User: The target is a glutaredoxin domain-containing protein from Enterococcaceae.

Target sequence: MKTQQLTIYTRPTCLDCQDLKLFLNENNVAYLLKEVATGSQEEEELIALTGNRIVPTLHFQPKGLFKKAQLFTGFAANRQAIIKLLTLA

Starting nanobody, numbered sequentially along the chain: DVQLVESGGGLVQAGGSLGLSCAASGTVSSDNIRGWYRQAPGKQREMVATSRAGRPDRYADSAKGRFTISRDNAKNTVYLQMNSLKPEDTAVYYCNYVDPLSPNVIILYWGQGTQVTVSS

Predicted complex (target, then binder):
Amino acid sequence: MKTQQLTIYTRPTCLDCQDLKLFLNENNVAYLLKEVATGSQEEEELIALTGNRIVPTLHFQPKGLFKKAQLFTGFAANRQAIIKLLTLA
Amino acid sequence: DVQLVESGGGLVQAGGSLGLSCAASGTVSSDNIRGWYRQAPGKQREMVATSRAGRPDRYADSAKGRFTISRDNAKNTVYLQMNSLKPEDTAVYYCNYVDPLSPNVIILYWGQGTQVTVSS
Repeated sequence: MKTQQLTIYTRPTCLDCQDLKLFLNENNVAYLLKEVATGSQEEEELIALTGNRIVPTLHFQPKGLFKKAQLFTGFAANRQAIIKLLTLA
Repeated sequence: DVQLVESGGGLVQAGGSLGLSCAASGTVSSDNIRGWYRQAPGKQREMVATSRAGRPDRYADSAKGRFTISRDNAKNTVYLQMNSLKPEDTAVYYCNYVDPLSPNVIILYWGQGTQVTVSS
């Protein structure tokens, strides 16, 4: 996480999103929050970056040169990979 | 890995036109999304247009009716034709390719950007 920015795309009614926010907050992980509403600019961004509307989506963007970034669709499905990427293991 | 190179930027008068291109080296999934984003000084990067094979192209409201995204799969290239340019279109323009590696892991590749400056 030291060399990356984290943005999360969520909906208020999404349980996996709530689990993600709790996890990040409990581990003092900084993130930008984008709440996704149908037809919103945030939804358009999510579709542009992933090709879908699935939340939560985690966007890890390296600082400096922006040549390669990684996105995860879903928190529970990617829990171990996310923990490793955040260096919380 | 994939590397993206943008070209076609420059200085243009308001009301003018400019065509951007972005060529990718390397291999991406056939179901990739290609896009153009821009970032003006002091602002966050914003989506301008995206293209996915078999789907309608998508545009930001600020680009609709003036910009056209297109792609050439044989050349692994994406284009942005910008017409009726305004000073507020001044920004660094970045292309990206979205590569869905698996159902839940996506890799984004970004270019280094090309400057577009629209004089009033």

All structures and effects on binding here are computed, not measured.

What do the binder mutations I33V, V105T, I106L and L108N do?

Reply: They are expected to hurt greatly, so the starting design stays. No reliable complex is predicted. Originally, binder I106 and L108 in CDR3 pair backbones with target strand residues L71 and A69, and L108 also lies against target L49, H59 and L71. A polar asparagine may suit that largely hydrophobic patch poorly, but no mutation is isolated.

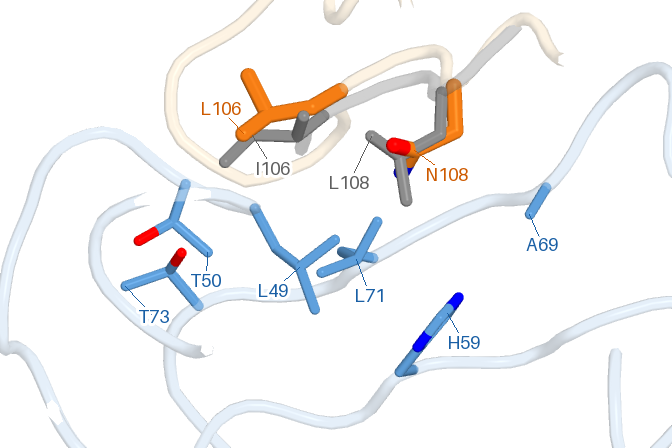
I106L and L108N laid onto the earlier pose near target A69 and L71, with old side chains gray, new ones orange and target residues blue. These views use one predicted model apiece and draw its polar contacts as dashes; the text goes by what most predictions agree on, which may be fewer bonds.

User: What about R52F, R58L, N104T and I106L?

Reply: This design is superior by the score and becomes the best design so far. In CDR2, binder F52 trades a hydrogen bond to the target G51 backbone for packing against I47, A48 and G51, while binder L58 gives up a salt bridge with target E44. Binder T104 keeps its backbone bond to target T73, adding packing there and a hydrogen bond to N78. Binder L106 keeps isoleucine's contacts. The added contacts plausibly outweigh the losses, and all four mutations carry forward.

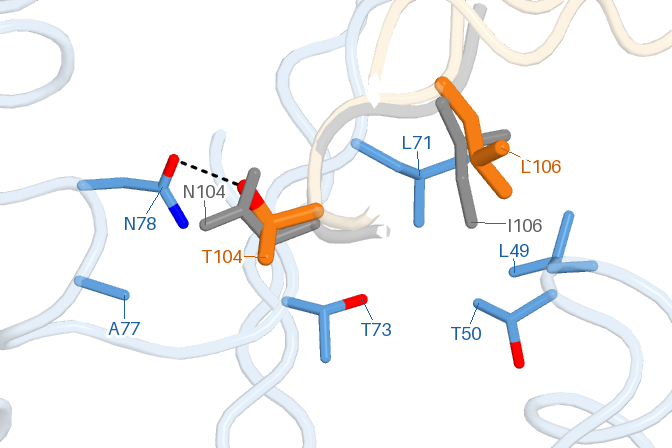
I106L and N104T with target T50, L71, T73 and N78.

User: How do T50D, L58G and Y109G fare?

Reply: They are computed to be highly unfavorable, and the binder's placement becomes uncertain. Aspartate puts a charge where binder T50 meets target A48, while the glycines remove binder L58's light touch on the target helix and Y109's packing against target K68. Any of these could matter.

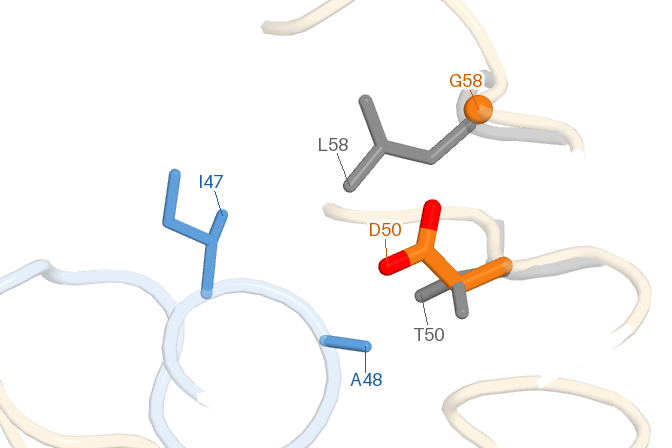
L58G and T50D overlaid on the earlier pose, beside target I47 and A48.

User: What does V28I do?

Reply: It leaves the score about level and is not kept. This CDR1 position has no consistent target contact with either side chain, so the extra carbon probably has nothing to engage.

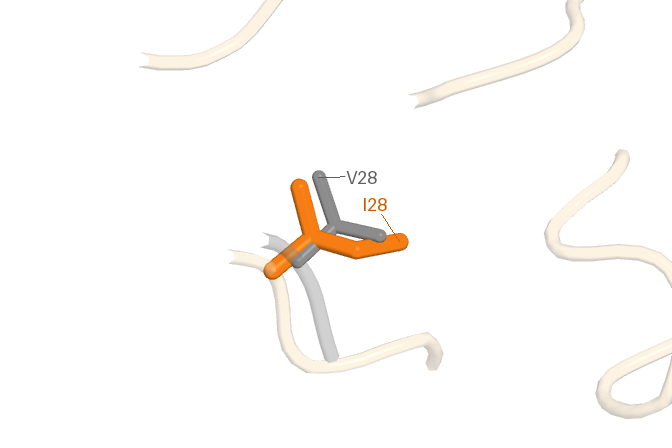
V28I, with no target residue near enough to draw.

User: And R55F?

Reply: It is far inferior by the score. In the best design so far, R55 in CDR2 hydrogen-bonds to the target G51 backbone. Phenylalanine cannot donate that bond and only grazes G51, suggesting that an aromatic ring is a poor replacement for a flexible polar side chain here.

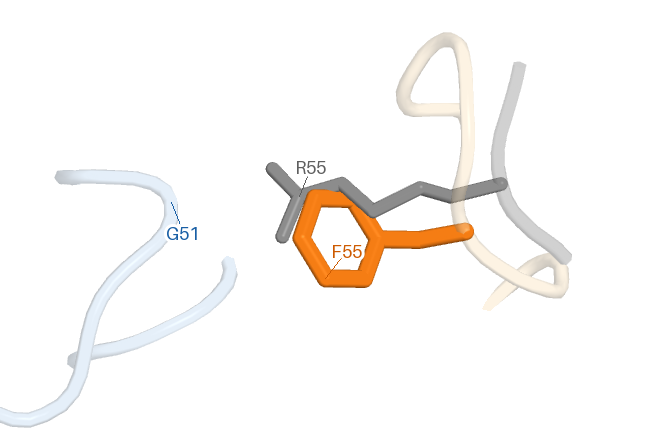
R55F beside target G51.

User: What happens with T50S?

Reply: It is expected to hurt. Binder residue 50 rests against target A48 either way, so the contacts show no clear cause. Threonine's extra methyl group may give a closer fit.

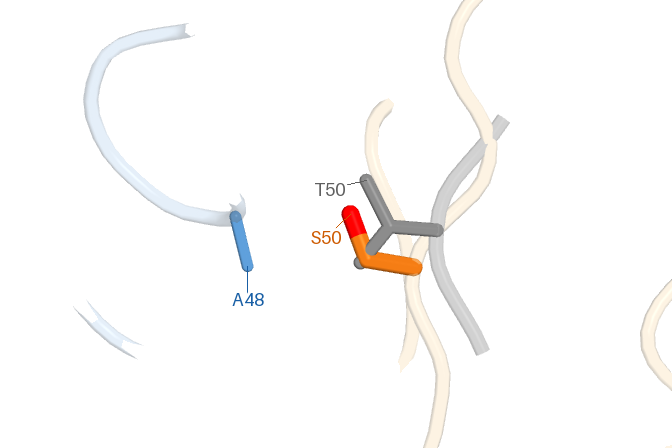
Binder T50S beside target A48.

User: How about T50E, F52G, R55F and L106T?

Reply: The combination is computed to be very unfavorable, with no dependable binding mode. It includes R55F, already costly alone. It also puts a charge beside target A48, removes the ring covering target I47 and G51, and makes the side chain against target T50 and L71 smaller and more polar.

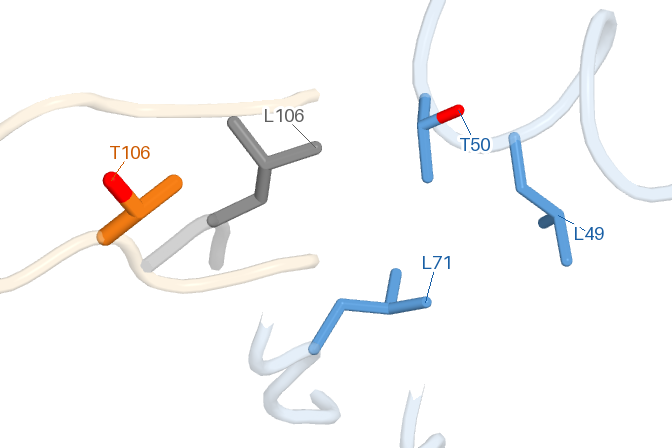
L106T placed on the earlier pose, with target L49, T50 and L71.

User: What comes of T50V, R55N, V105L and Y109P?

Reply: These are expected to hurt badly, and the complex cannot be modelled with confidence. The original residues contact target A48, G51, F72 and K68, respectively. Proline could distort the binder backbone next to the paired CDR3 stretch, though its effect is not separable from the others.

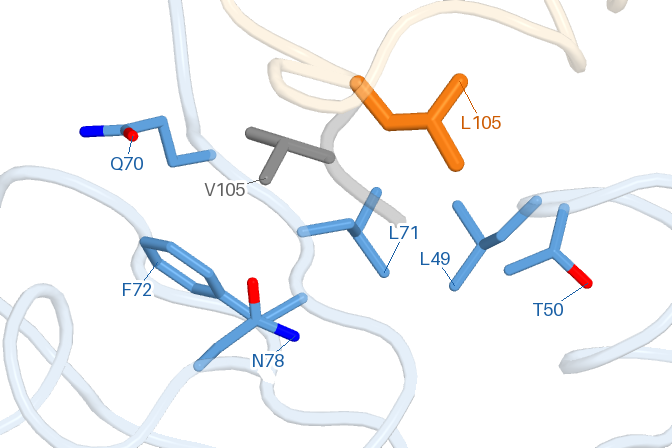
V105L superimposed on the earlier pose, near target Q70, L71 and F72.

User: And V98F?

Reply: This design is much inferior by the score. Binder V98 in CDR3 only brushes target L49, which might suggest room to grow, yet phenylalanine yields no reliable complex. The ring is probably too bulky for the space.

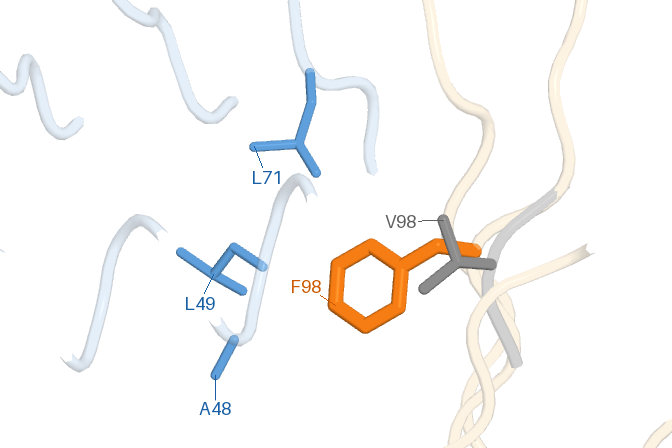
V98F with target A48, L49 and L71.

User: What does R34M do?

Reply: It is computed to be favorable and joins the best design so far. Binder R34 in CDR1 hydrogen-bonds to the target L49 backbone, whereas methionine makes no lasting contact. Elsewhere, binder I33 now packs against target T50, and binder M47 against target E44. Removing a charged group that is costly to bury may let the surfaces settle together, even at the price of a hydrogen bond.

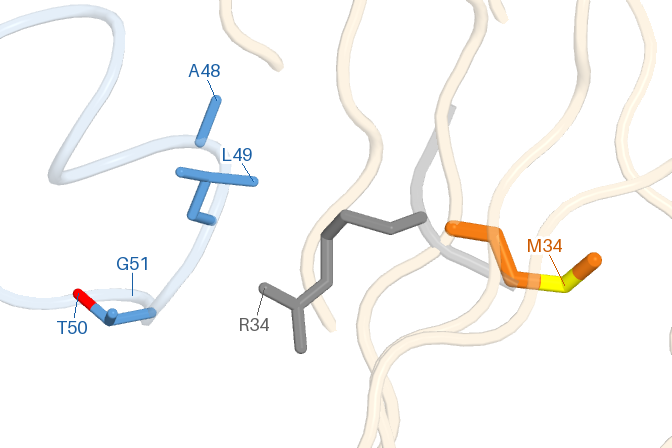
R34M with target A48, L49, T50 and G51.

User: How do T104V, I107V and L108S fare?

Reply: They are inferior by the score. The backbone bonds to target T73 and A69 survive, but binder V107 loses packing against target Q70, and binder S108 against target L71. Binder I33 and F52 also lose contact with target T50 and G51, respectively. Strand pairing seems to benefit from side-chain packing around it.

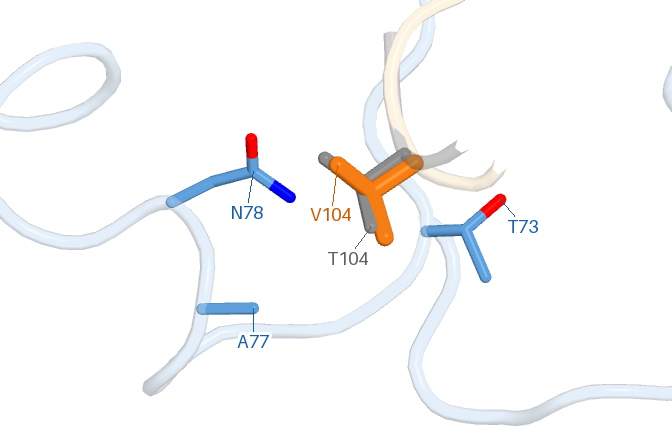
T104V with target T73, A77 and N78.

User: What about Y59H, T104Y, L106V and I107W?

Reply: Together they are expected to hurt substantially. Binder Y104 reaches target A77 but loses the hydrogen bond to N78, and binder V106 keeps its backbone bond but stops packing against target T50 and L71. Binder W107 adds contact with target A69, while binder residue 59 still only skims target E44. The gains apparently fail to cover the losses, which extend to binder I33, F52 and L58.

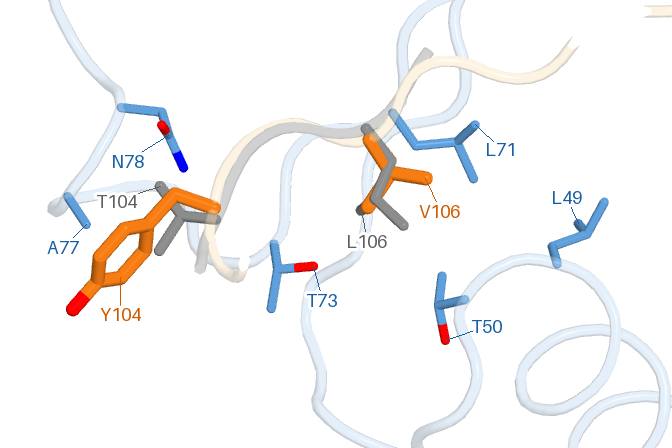
T104Y and L106V with target T50, L71, A77 and N78.

User: And R55Q, V98I and D99S?

Reply: They are expected to help, and all three enter the best design so far. Binder I98 packs against target L49, which valine hardly reaches. Binder Q55 stays polar but gives up the bond to target G51, so that bond is not essential here. Binder residue 99 has no stable contact before or after. The modest enlargement at 98 is a plausible cause, though not isolated.

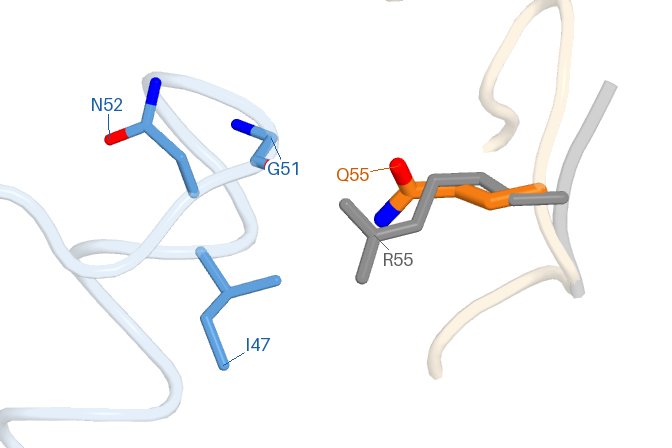
R55Q with target I47, G51 and N52.

User: What happens with Y109R?

Reply: It is computed to be strongly unfavorable, leaving no trustworthy placement. Binder Y109 in CDR3 lies against target K68. An aromatic ring suits lysine's long side chain, whereas arginine brings a like charge that may repel it.

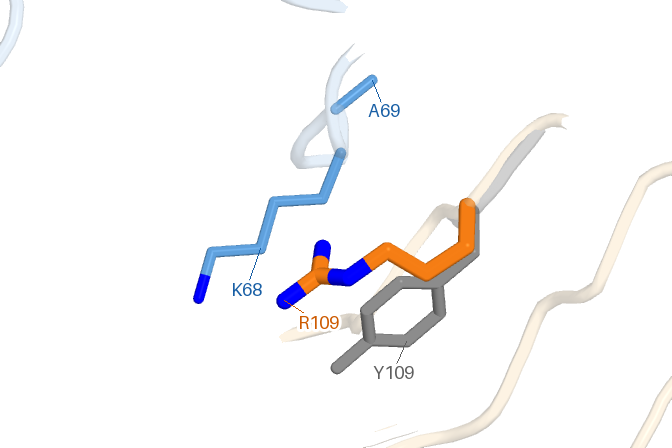
Y109R laid over the earlier pose, beside target K68 and A69.

User: How about I33Y, F52Y, T104V and Y109R?

Reply: This design is far inferior by the score and has no convincing predicted complex. Y109R alone could account for that. The other mutations enlarge the side chains facing target I47, T50 and G51 and remove the hydroxyl near target N78, with unknown individual effects.

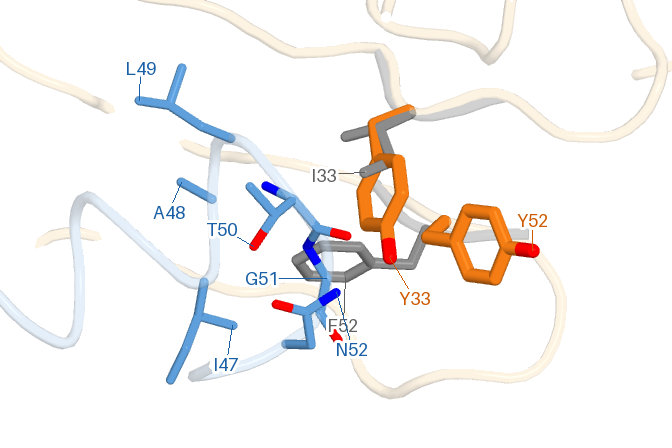
I33Y and F52Y set on the earlier pose, near target I47, T50 and G51.

User: What does L58N do?

Reply: It is expected to hurt severely, and the binding mode becomes uncertain. By now binder L58 packs against E44, I47 and A48 on the target helix. Polar asparagine is probably a poor substitute on that mostly nonpolar surface.

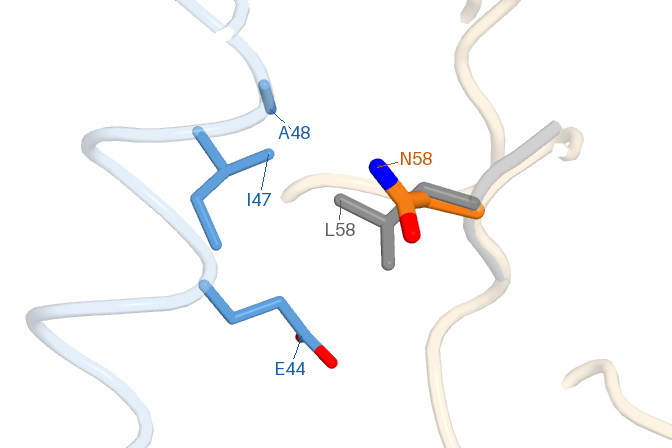
L58N overlaid on the earlier pose, with target E44, I47 and A48.

User: And I33V?

Reply: It is computed to be very unfavorable. Binder I33 in CDR1 rests against target T50, while the shorter valine loses that contact and just grazes target A48. That small difference does not by itself explain so large a drop.

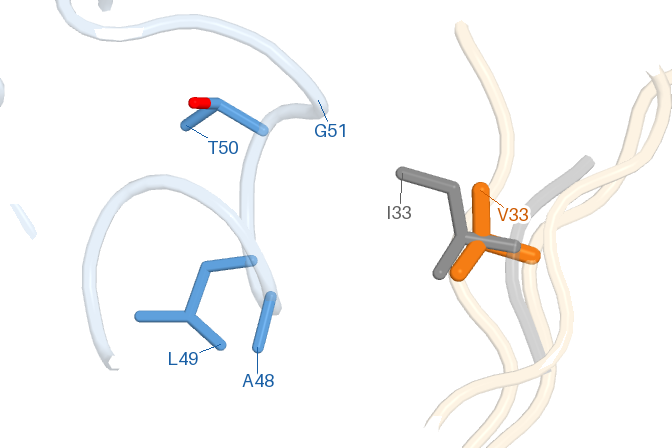
I33V with target A48, L49, T50 and G51.

User: What comes of F52Y, Q55G, L58V and I98V?

Reply: The design is much inferior by the score. Binder Y52 gains a hydrogen bond to the target I47 backbone, but binder G55 and V58 make no consistent contact, and V98 scarcely reaches target L49. Binder M47 also leaves target E44. Thinner packing along the helix probably outweighs the new bond.

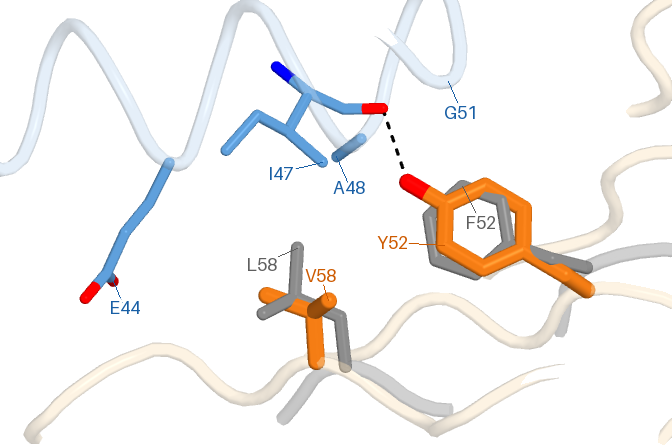
F52Y and L58V with target E44, I47, A48 and G51.

User: What about I33N?

Reply: It is computed to be roughly neutral and is not kept. Binder N33 loses the packing against target T50, and binder D61 comes near the like-charged target E44. Since valine loses the same packing and fares far worse, the contacts do not explain this position's preferences.

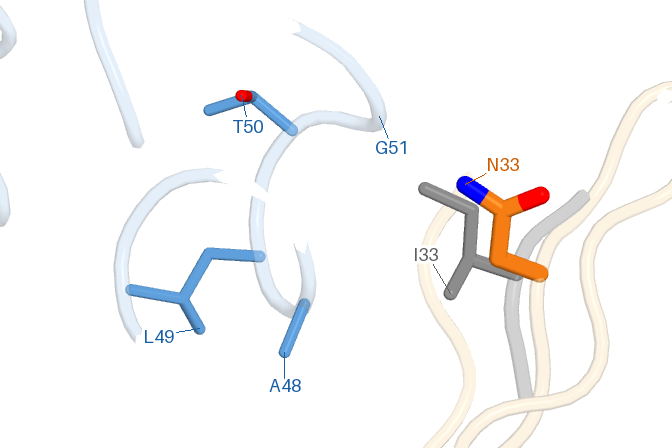
I33N with target A48, L49, T50 and G51.

User: Which design is best overall, and what does this target want from a binder?

Reply: The best carries R34M, R52F, R55Q, R58L, V98I, D99S, N104T and I106L. It is far superior to the start by the score, and its interface is predicted with confidence.

Final sequence: DVQLVESGGGLVQAGGSLGLSCAASGTVSSDNIMGWYRQAPGKQREMVATSFAGQPDLYADSAKGRFTISRDNAKNTVYLQMNSLKPEDTAVYYCNYISPLSPTVLILYWGQGTQVTVSS

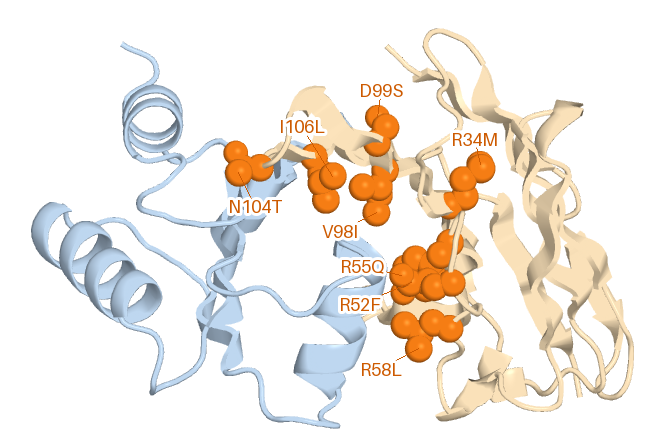
The whole final complex, with the target pale blue, the binder pale orange and side chains that differ from the start as orange spheres.

The predictions favor a CDR3 that pairs with the target strand, joining the backbones of binder 104, 106 and 108 to target T73, L71 and A69. Around that pairing they favor threonine at binder 104 to reach target N78, aliphatic side chains at 105 through 108, and tyrosine at 109 against target K68. From the binder framework, D1 adds a salt bridge to target K68 and W110 a hydrogen bond to target Q61.

Along the target surface from E44 to G51, they favor closely fitted, mostly nonpolar packing from binder T50, F52, L58 and I98. Methionine is preferred to arginine at binder 34, a long polar residue suits 55, and isoleucine or asparagine serves at 33. Several of these preferences rest on mutations made in groups.

Single mutations argue against valine at binder 33, serine at 50, phenylalanine at 55 or 98, asparagine at 58 and arginine at 109. More tentatively, the predictions disfavor shrinking the side chains at binder 106 through 108, or gaining a hydrogen bond at the expense of packing on the target helix.